Substitutions in a minibinder designed against N-(5'-phosphoribosyl)anthranilate isomerase

The target was N-(5'-phosphoribosyl)anthranilate isomerase.

Target sequence: MSLQKSFLDPATTSLKVCGVTTPADAHKLVELRVPALGINFWPNSKRYISPDLATPFLKELAGDIVRVGVFVNADPELPLRLLESGVIDIAQFHGDEEPDYTVPFRDAQLPFIKAVGVKSSDSLTHIADYGATAILLDAHAPGVYGGTGDAFDWNLAKKVIADYPQLPVLLAGGITTINAESAVHDVRPAALDVASGSESEPGVKDFDKVQALQSAILRAR

Starting binder sequence: HRRFRRRARKFRRRVRRYYRRFRSGNHHSDRHRRRFRRLLAEFYRAFRQLRRLLRRDGDGDGSEEQRRRRRRQMRRLFRQLLRILRLMRELVRQ

Backbone model:
Amino acid sequence: MSLQKSFLDPATTSLKVCGVTTPADAHKLVELRVPALGINFWPNSKRYISPDLATPFLKELAGDIVRVGVFVNADPELPLRLLESGVIDIAQFHGDEEPDYTVPFRDAQLPFIKAVGVKSSDSLTHIADYGATAILLDAHAPGVYGGTGDAFDWNLAKKVIADYPQLPVLLAGGITTINAESAVHDVRPAALDVASGSESEPGVKDFDKVQALQSAILRAR
Amino acid sequence: HRRFRRRARKFRRRVRRYYRRFRSGNHHSDRHRRRFRRLLAEFYRAFRQLRRLLRRDGDGDGSEEQRRRRRRQMRRLFRQLLRILRLMRELVRQ
Repeated sequence: MSLQKSFLDPATTSLKVCGVTTPADAHKLVELRVPALGINFWPNSKRYISPDLATPFLKELAGDIVRVGVFVNADPELPLRLLESGVIDIAQFHGDEEPDYTVPFRDAQLPFIKAVGVKSSDSLTHIADYGATAILLDAHAPGVYGGTGDAFDWNLAKKVIADYPQLPVLLAGGITTINAESAVHDVRPAALDVASGSESEPGVKDFDKVQALQSAILRAR
Repeated sequence: HRRFRRRARKFRRRVRRYYRRFRSGNHHSDRHRRRFRRLLAEFYRAFRQLRRLLRRDGDGDGSEEQRRRRRRQMRRLFRQLLRILRLMRELVRQ
């Protein structure tokens, strides 16, 4: 089974560590056998790294880890180029991209994740229209329930999984070493996507937390 | 209106064919690959604009003048898409 198929297998839960900014952190994630890493190509991100700086080490990691590039409302040229040249394995569209935006990726059979916020009822209504390889449900909505596995947000995730059993669903937003086991147990997503919950500070990975997240996922299996 | 939708589908099928042929070629230079990707992105940007206009035209929204303006915009986009497809065809043949 390919790394991408294993990462997005809806029968299991994988860890994706997002917001990787340095080659040292990326190589350490490979050493720890983390299934996927994310690189943020949105210039306004606290975790941004330019495509030029990321390309050399991402190419070195080909075949060792799933390499996900994150984009927000980008001109399609950039994600198309990075996918076609083998710098990334999967594009993740985390902005306001509408289904028509994904047409070139669908036409080219290039894999992508569409992130959908739980506050965007229109985006949830059109989940199937994206034609995405997987859907990421982002629970970064402000409120009392964020960061602790809000029962309302996780119930929405369970509903999406039940309604679309063949569609891999990733769960993001406020996942930490404290709530990861419950998230896997209650939601059973194809992956947990973790940025700040795996860090000592923005853009700097904490590998004790990464290992704790992997242990939590294994316990919930 | 129906003719515009049929033409848009034909243009989409053509770009998919050219992209498959370009990807299966193994002799393309880096310059060729960069140029083809730029044309591909330009095609889909213009195609997205065309799709938005096709939706509005199908709804029959607005005054007669607004509808005529939209149809002029759609015709300009079809000309642009055709130019891009011709350039892509040349790159695939090289």

All structures and binding effects described here were computed, not measured.

Grafting R12L and Y44F onto the starting design loosened its predicted grip on the target. R12, in the binder's first helix, had formed a salt bridge with target D107, and Y44, in the second, had hydrogen-bonded to the same aspartate. Neither replacement could supply those polar bonds, a plausible cause of the decline, but the variant could not be placed reliably on the target.

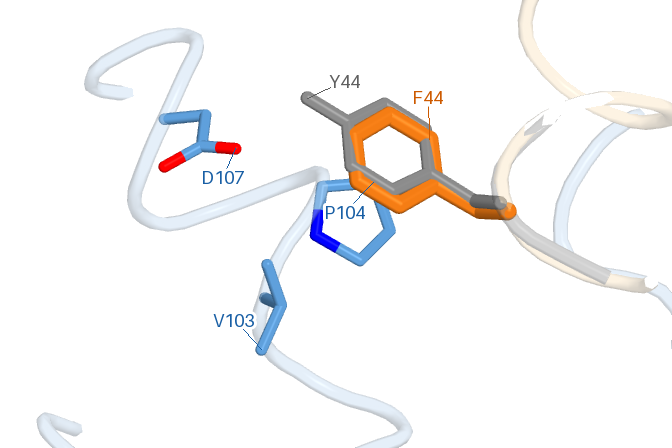
Y44F overlaid on the earlier pose near target V103, P104 and D107, with the old side chain gray, the new one orange and target residues blue. Throughout, dashed lines are the polar contacts of just the one model drawn; only those that persist from model to model count as bonds in the text.

The R23F/R37K variant was built from the running best, still the starting design, and was predicted to be much the weaker binder. In the first helix, R23 had hydrogen-bonded to the backbone of target A108, which a phenylalanine side chain cannot do. In the second, R37 had rested against target R81 and E84. The new contacts were uncertain, and neither substitution could be singled out.

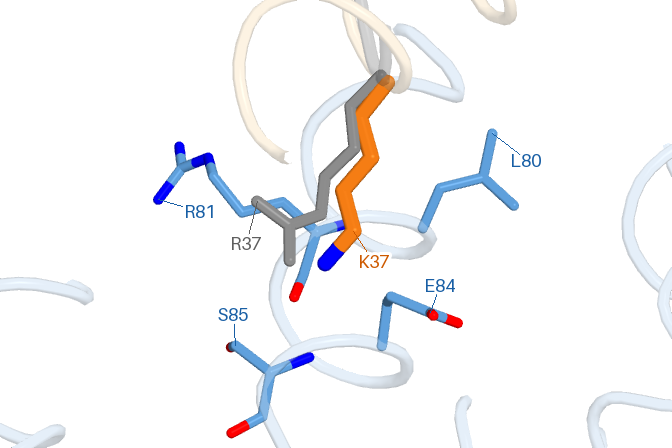
R37K overlaid on the earlier pose near target L80, R81, E84 and S85.

The R16G/R48G variant showed greatly reduced predicted binding and no dependable binding geometry. R16, in the first helix, had paired with target D107, while R48, in the second, had lain against target D100 and Y101. Glycine removed both side chains and may also have destabilized the helices.

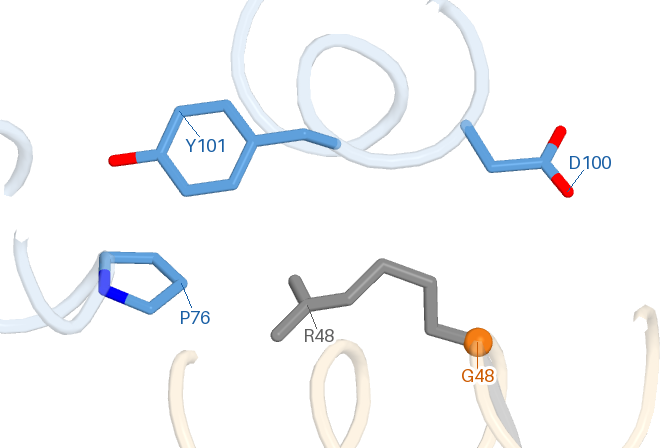
R48G overlaid on the earlier pose near target P76, D100 and Y101.

The computed affinity of the A41F/R48K variant, set against the running best, came out behind. The binder's small A41 had touched target E77, where a phenyl ring may have been too bulky, while lysine kept the charge of R48 but altered its shape. With the placement unresolved, either could have been responsible.

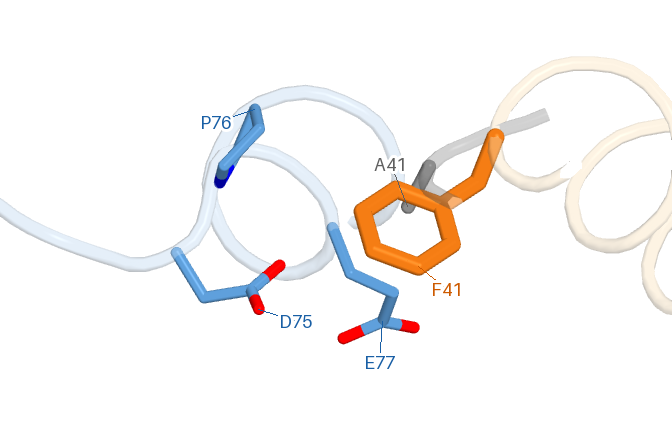
A41F near target D75, P76 and E77.

R12K, applied alone, yielded a binder predicted to be looser. R12 had contacted target V103 and bridged to D107, despite the like charge of target R106 nearby. No trustworthy arrangement emerged for the lysine. Since the charge was retained, the result suggested that arginine's reach or its broader hydrogen-bonding group mattered here.

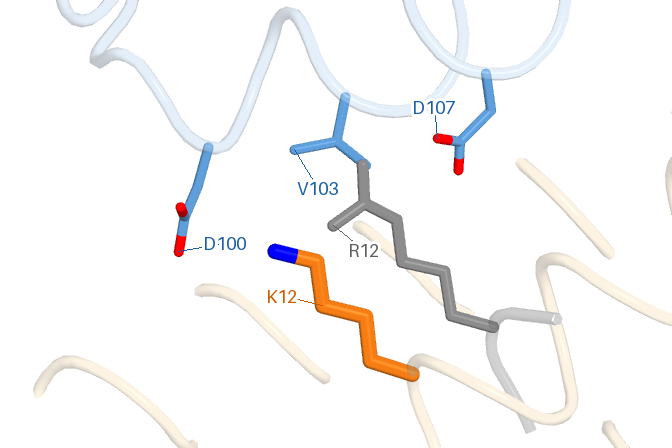
R12K near target D100, V103 and D107.

Introducing R48K and R51W into the running best sharply loosened its modelled grip and left its position uncertain. Both second-helix arginines had met target D100, with R51 forming a salt bridge. Tryptophan could not preserve that pairing, although its effect was not separable from that of the lysine.

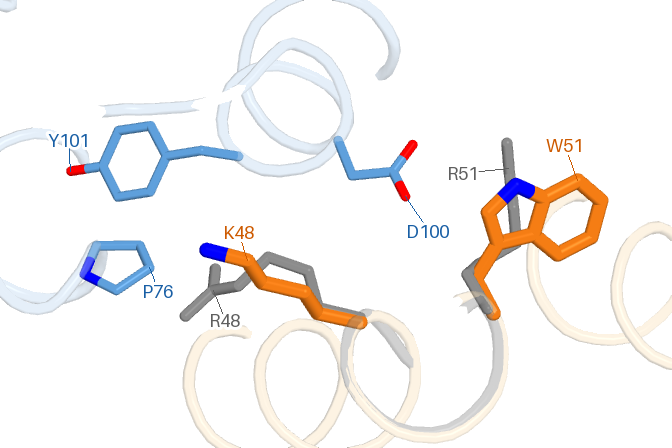
R48K and R51W overlaid on the earlier pose near target P76, D100 and Y101.

The R55D variant was predicted to be a weaker binder than the running best. R55, further along the second helix, had also bridged to target D100. The aspartate's contacts could not be established, but reversing the charge probably turned attraction into repulsion.

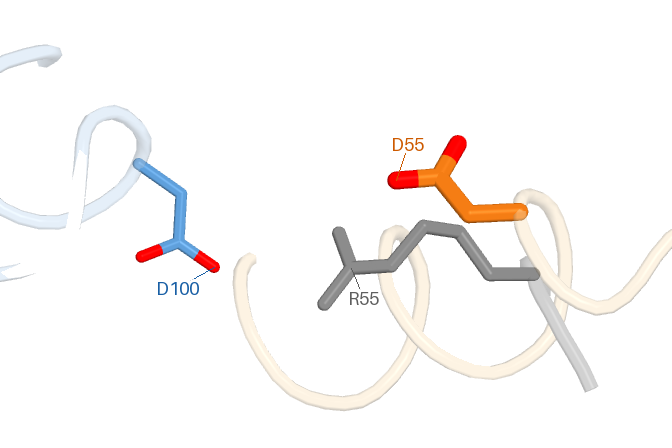
R55D near target D100.

The Y44R variant showed a large drop in predicted binding and could not be positioned with confidence. The binder's tyrosine had covered target V103 and P104 while hydrogen-bonding to D107. Arginine could in principle pair with the aspartate, but was presumably a poor substitute for an aromatic ring on this nonpolar patch.

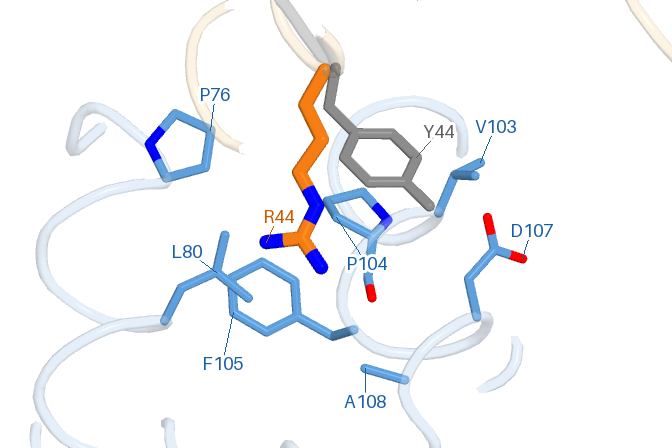
Y44R overlaid on the earlier pose near target P76, L80, V103, P104, F105, D107 and A108.

The predicted affinity of the R37I variant came out far ahead of the running best. The second-helix arginine had touched target R81 and E84; isoleucine kept both contacts and added E77 and L80. A branched hydrocarbon probably suited the leucine and the aliphatic stems of the charged residues, and it also removed a positive charge beside target R81. This variant became the running best.

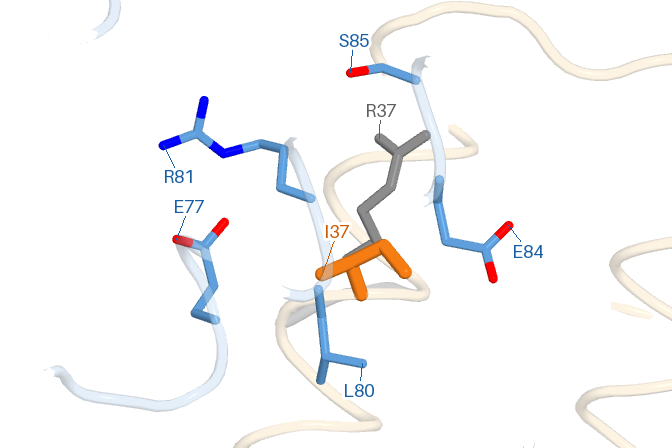
R37I near target E77, L80, R81, E84 and S85.

A41K and R45Y, applied to this binder, yielded a much looser modelled complex with no reliable orientation. In the second helix, A41 had sat against target E77 and R45 had bridged to target D75. Tyrosine gave up that charge pair, and lysine, although complementary to E77, may have been too long for the space.

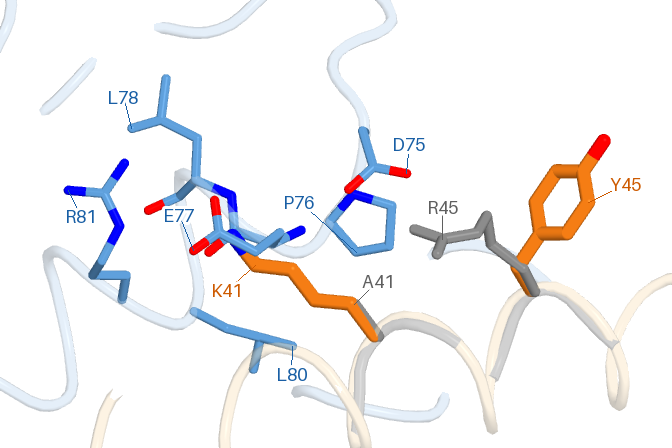
A41K and R45Y overlaid on the earlier pose near target D75, P76, E77, L78, L80 and R81.

Grafting R16Q onto the running best greatly loosened its predicted grip. The binder's R16 had lain against target D107 and formed a salt bridge with it. The glutamine's contacts remained undetermined, but the cost of this polar, uncharged replacement suggested that the aspartate favored a long, positive partner.

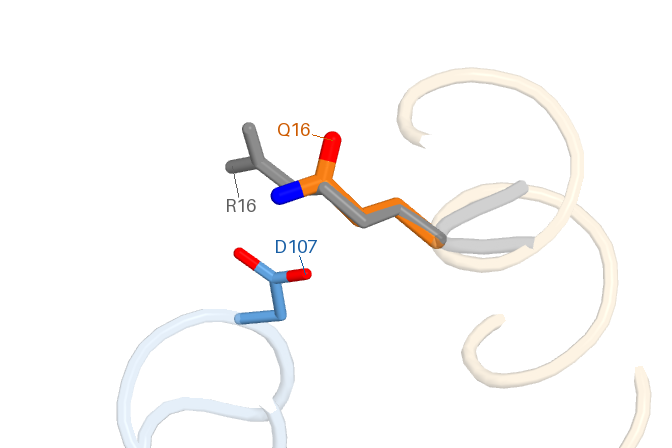
R16Q overlaid on the earlier pose near target D107.

The R48M variant was predicted to be neither appreciably stronger nor weaker than the running best, and was not carried forward. Methionine kept the binder's contact with target D100 and lost that with Y101. R48 had formed no salt bridge, so it probably contributed mainly through packing, which another long side chain could provide.

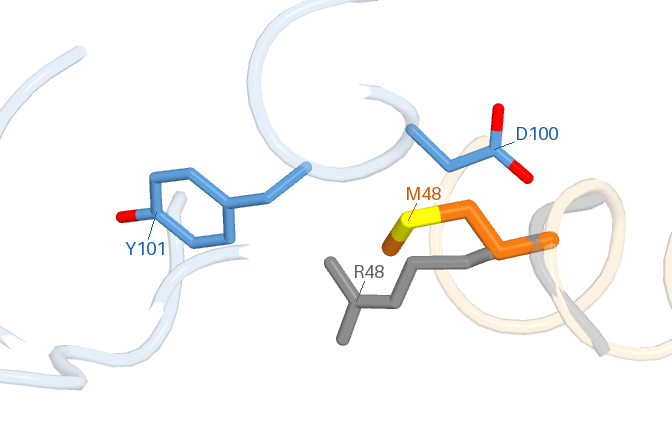
R48M near target D100 and Y101.

The R12F/R51Y variant showed much poorer predicted binding, and its placement was unclear. The binder's R12 and R51 had formed salt bridges with target D107 and D100, respectively. Uncharged rings could maintain neither, which likely explained the loss, though not how it was shared between them.

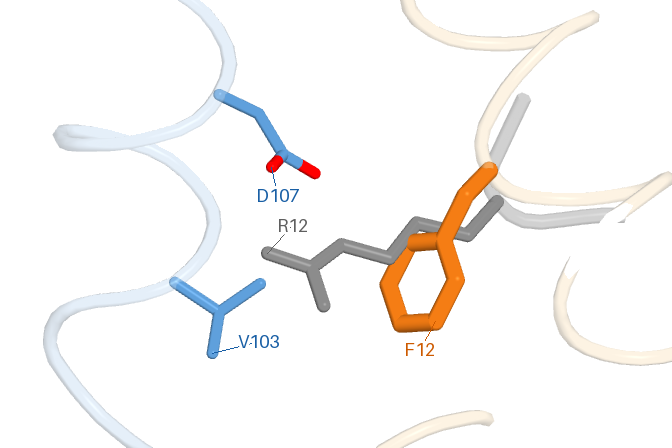
R12F overlaid on the earlier pose near target V103 and D107.

The computed affinity of the Y19K/R48E variant fell far behind that of the running best. Y19, in the first helix, had hydrogen-bonded to target E84 and lain against A108. Lysine removed that ring, while glutamate at binder position 48 would have brought a negative charge close to target D100. Either could have been harmful, and no credible geometry was available to distinguish them.

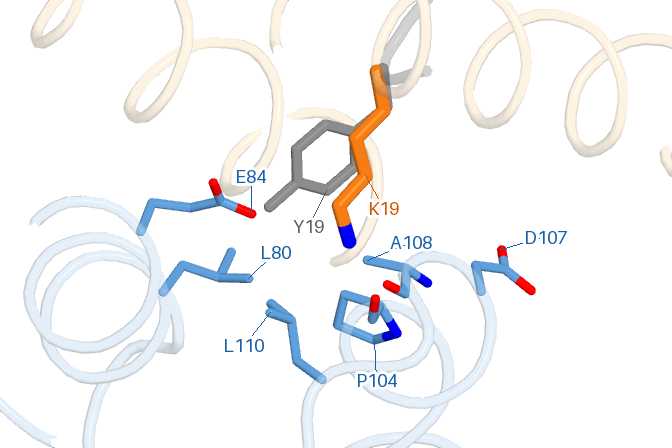
Y19K overlaid on the earlier pose near target L80, E84, P104, D107, A108 and L110.

R33F and R34Q, applied together in the second helix, yielded a binder predicted to be tighter. R33 had only grazed target E84, whereas phenylalanine settled against R81, E84 and S85. R34 had pressed against the like-charged target R81, which glutamine scarcely reached. Broader packing and reduced repulsion may both have helped. Elsewhere, the binder's R23 gained packing against target A108 and R45 against D75, while I37 lost contact with L80. Both substitutions joined R37I in the running best.

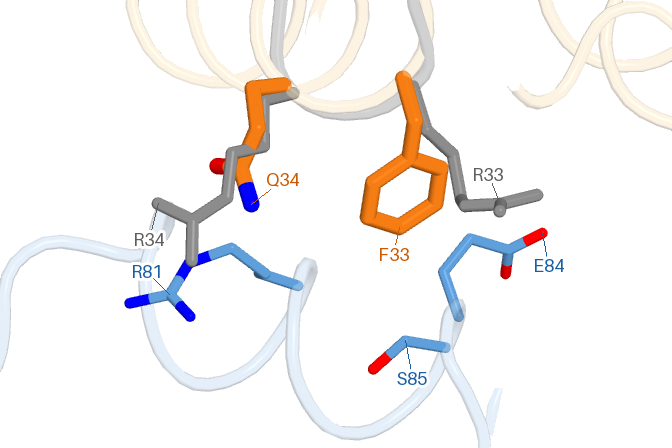
R33F and R34Q near target R81, E84 and S85.

Adding R23H and R75L to the running best loosened its predicted grip. The binder's R23 had contacted target E84 and A108, with a salt bridge to the former and a hydrogen bond to the backbone of the latter. Histidine made only a hydrogen bond to E84. Binder position 75, in the third helix, had no stable target contact before or after, and a salt bridge to target D100 shifted from the binder's R51 to R52. The contacts pointed to R23H as the likelier cause, although it was not tested alone.

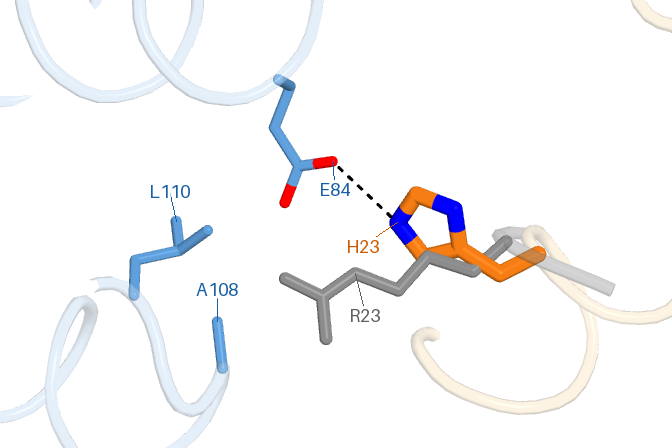
R23H near target E84, A108 and L110.

The best design overall carried R33F, R34Q and R37I. It was predicted to bind far better than the starting design, with a confidently modelled interface.

Final binder sequence: HRRFRRRARKFRRRVRRYYRRFRSGNHHSDRHFQRFIRLLAEFYRAFRQLRRLLRRDGDGDGSEEQRRRRRRQMRRLFRQLLRILRLMRELVRQ

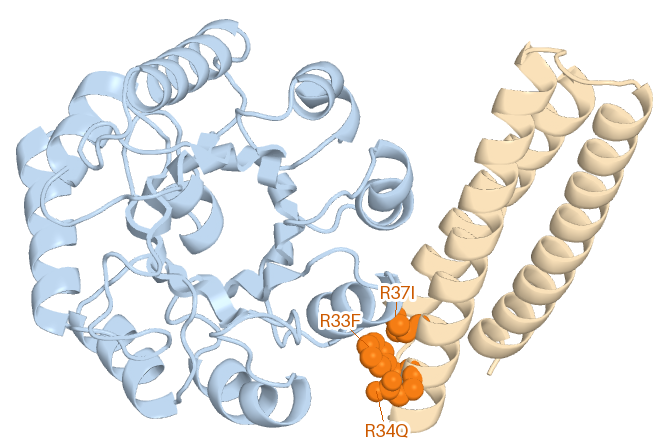
The final complex, with the target pale blue, the binder pale orange and side chains that differ from the start shown as orange spheres.

Overall, the predictions favored a binder that met the target's acidic residues with arginines and offered uncharged packing around target R81. Single substitutions supported arginine at binder positions 12 and 16, facing target D107, and at 55, facing D100, as well as tyrosine at 44, over V103 and P104. Isoleucine at binder position 37 brought the largest predicted gain, and phenylalanine at 33 with glutamine at 34 added to it. Position 48 accepted either arginine or methionine.

Less directly, the predictions favored keeping the binder's Y19 and R23 against target E84 and A108, R45 against D75, R51 against D100 and a small residue at 41 beside E77. The final model also placed the binder's R38 in a salt bridge with target E77 and L40 against L80, though neither was varied. The predictions argued against shortening or neutralizing the arginines at target D107, placing acidic side chains near D100, replacing the binder's Y44 with arginine, and crowding target R81 with positive charge.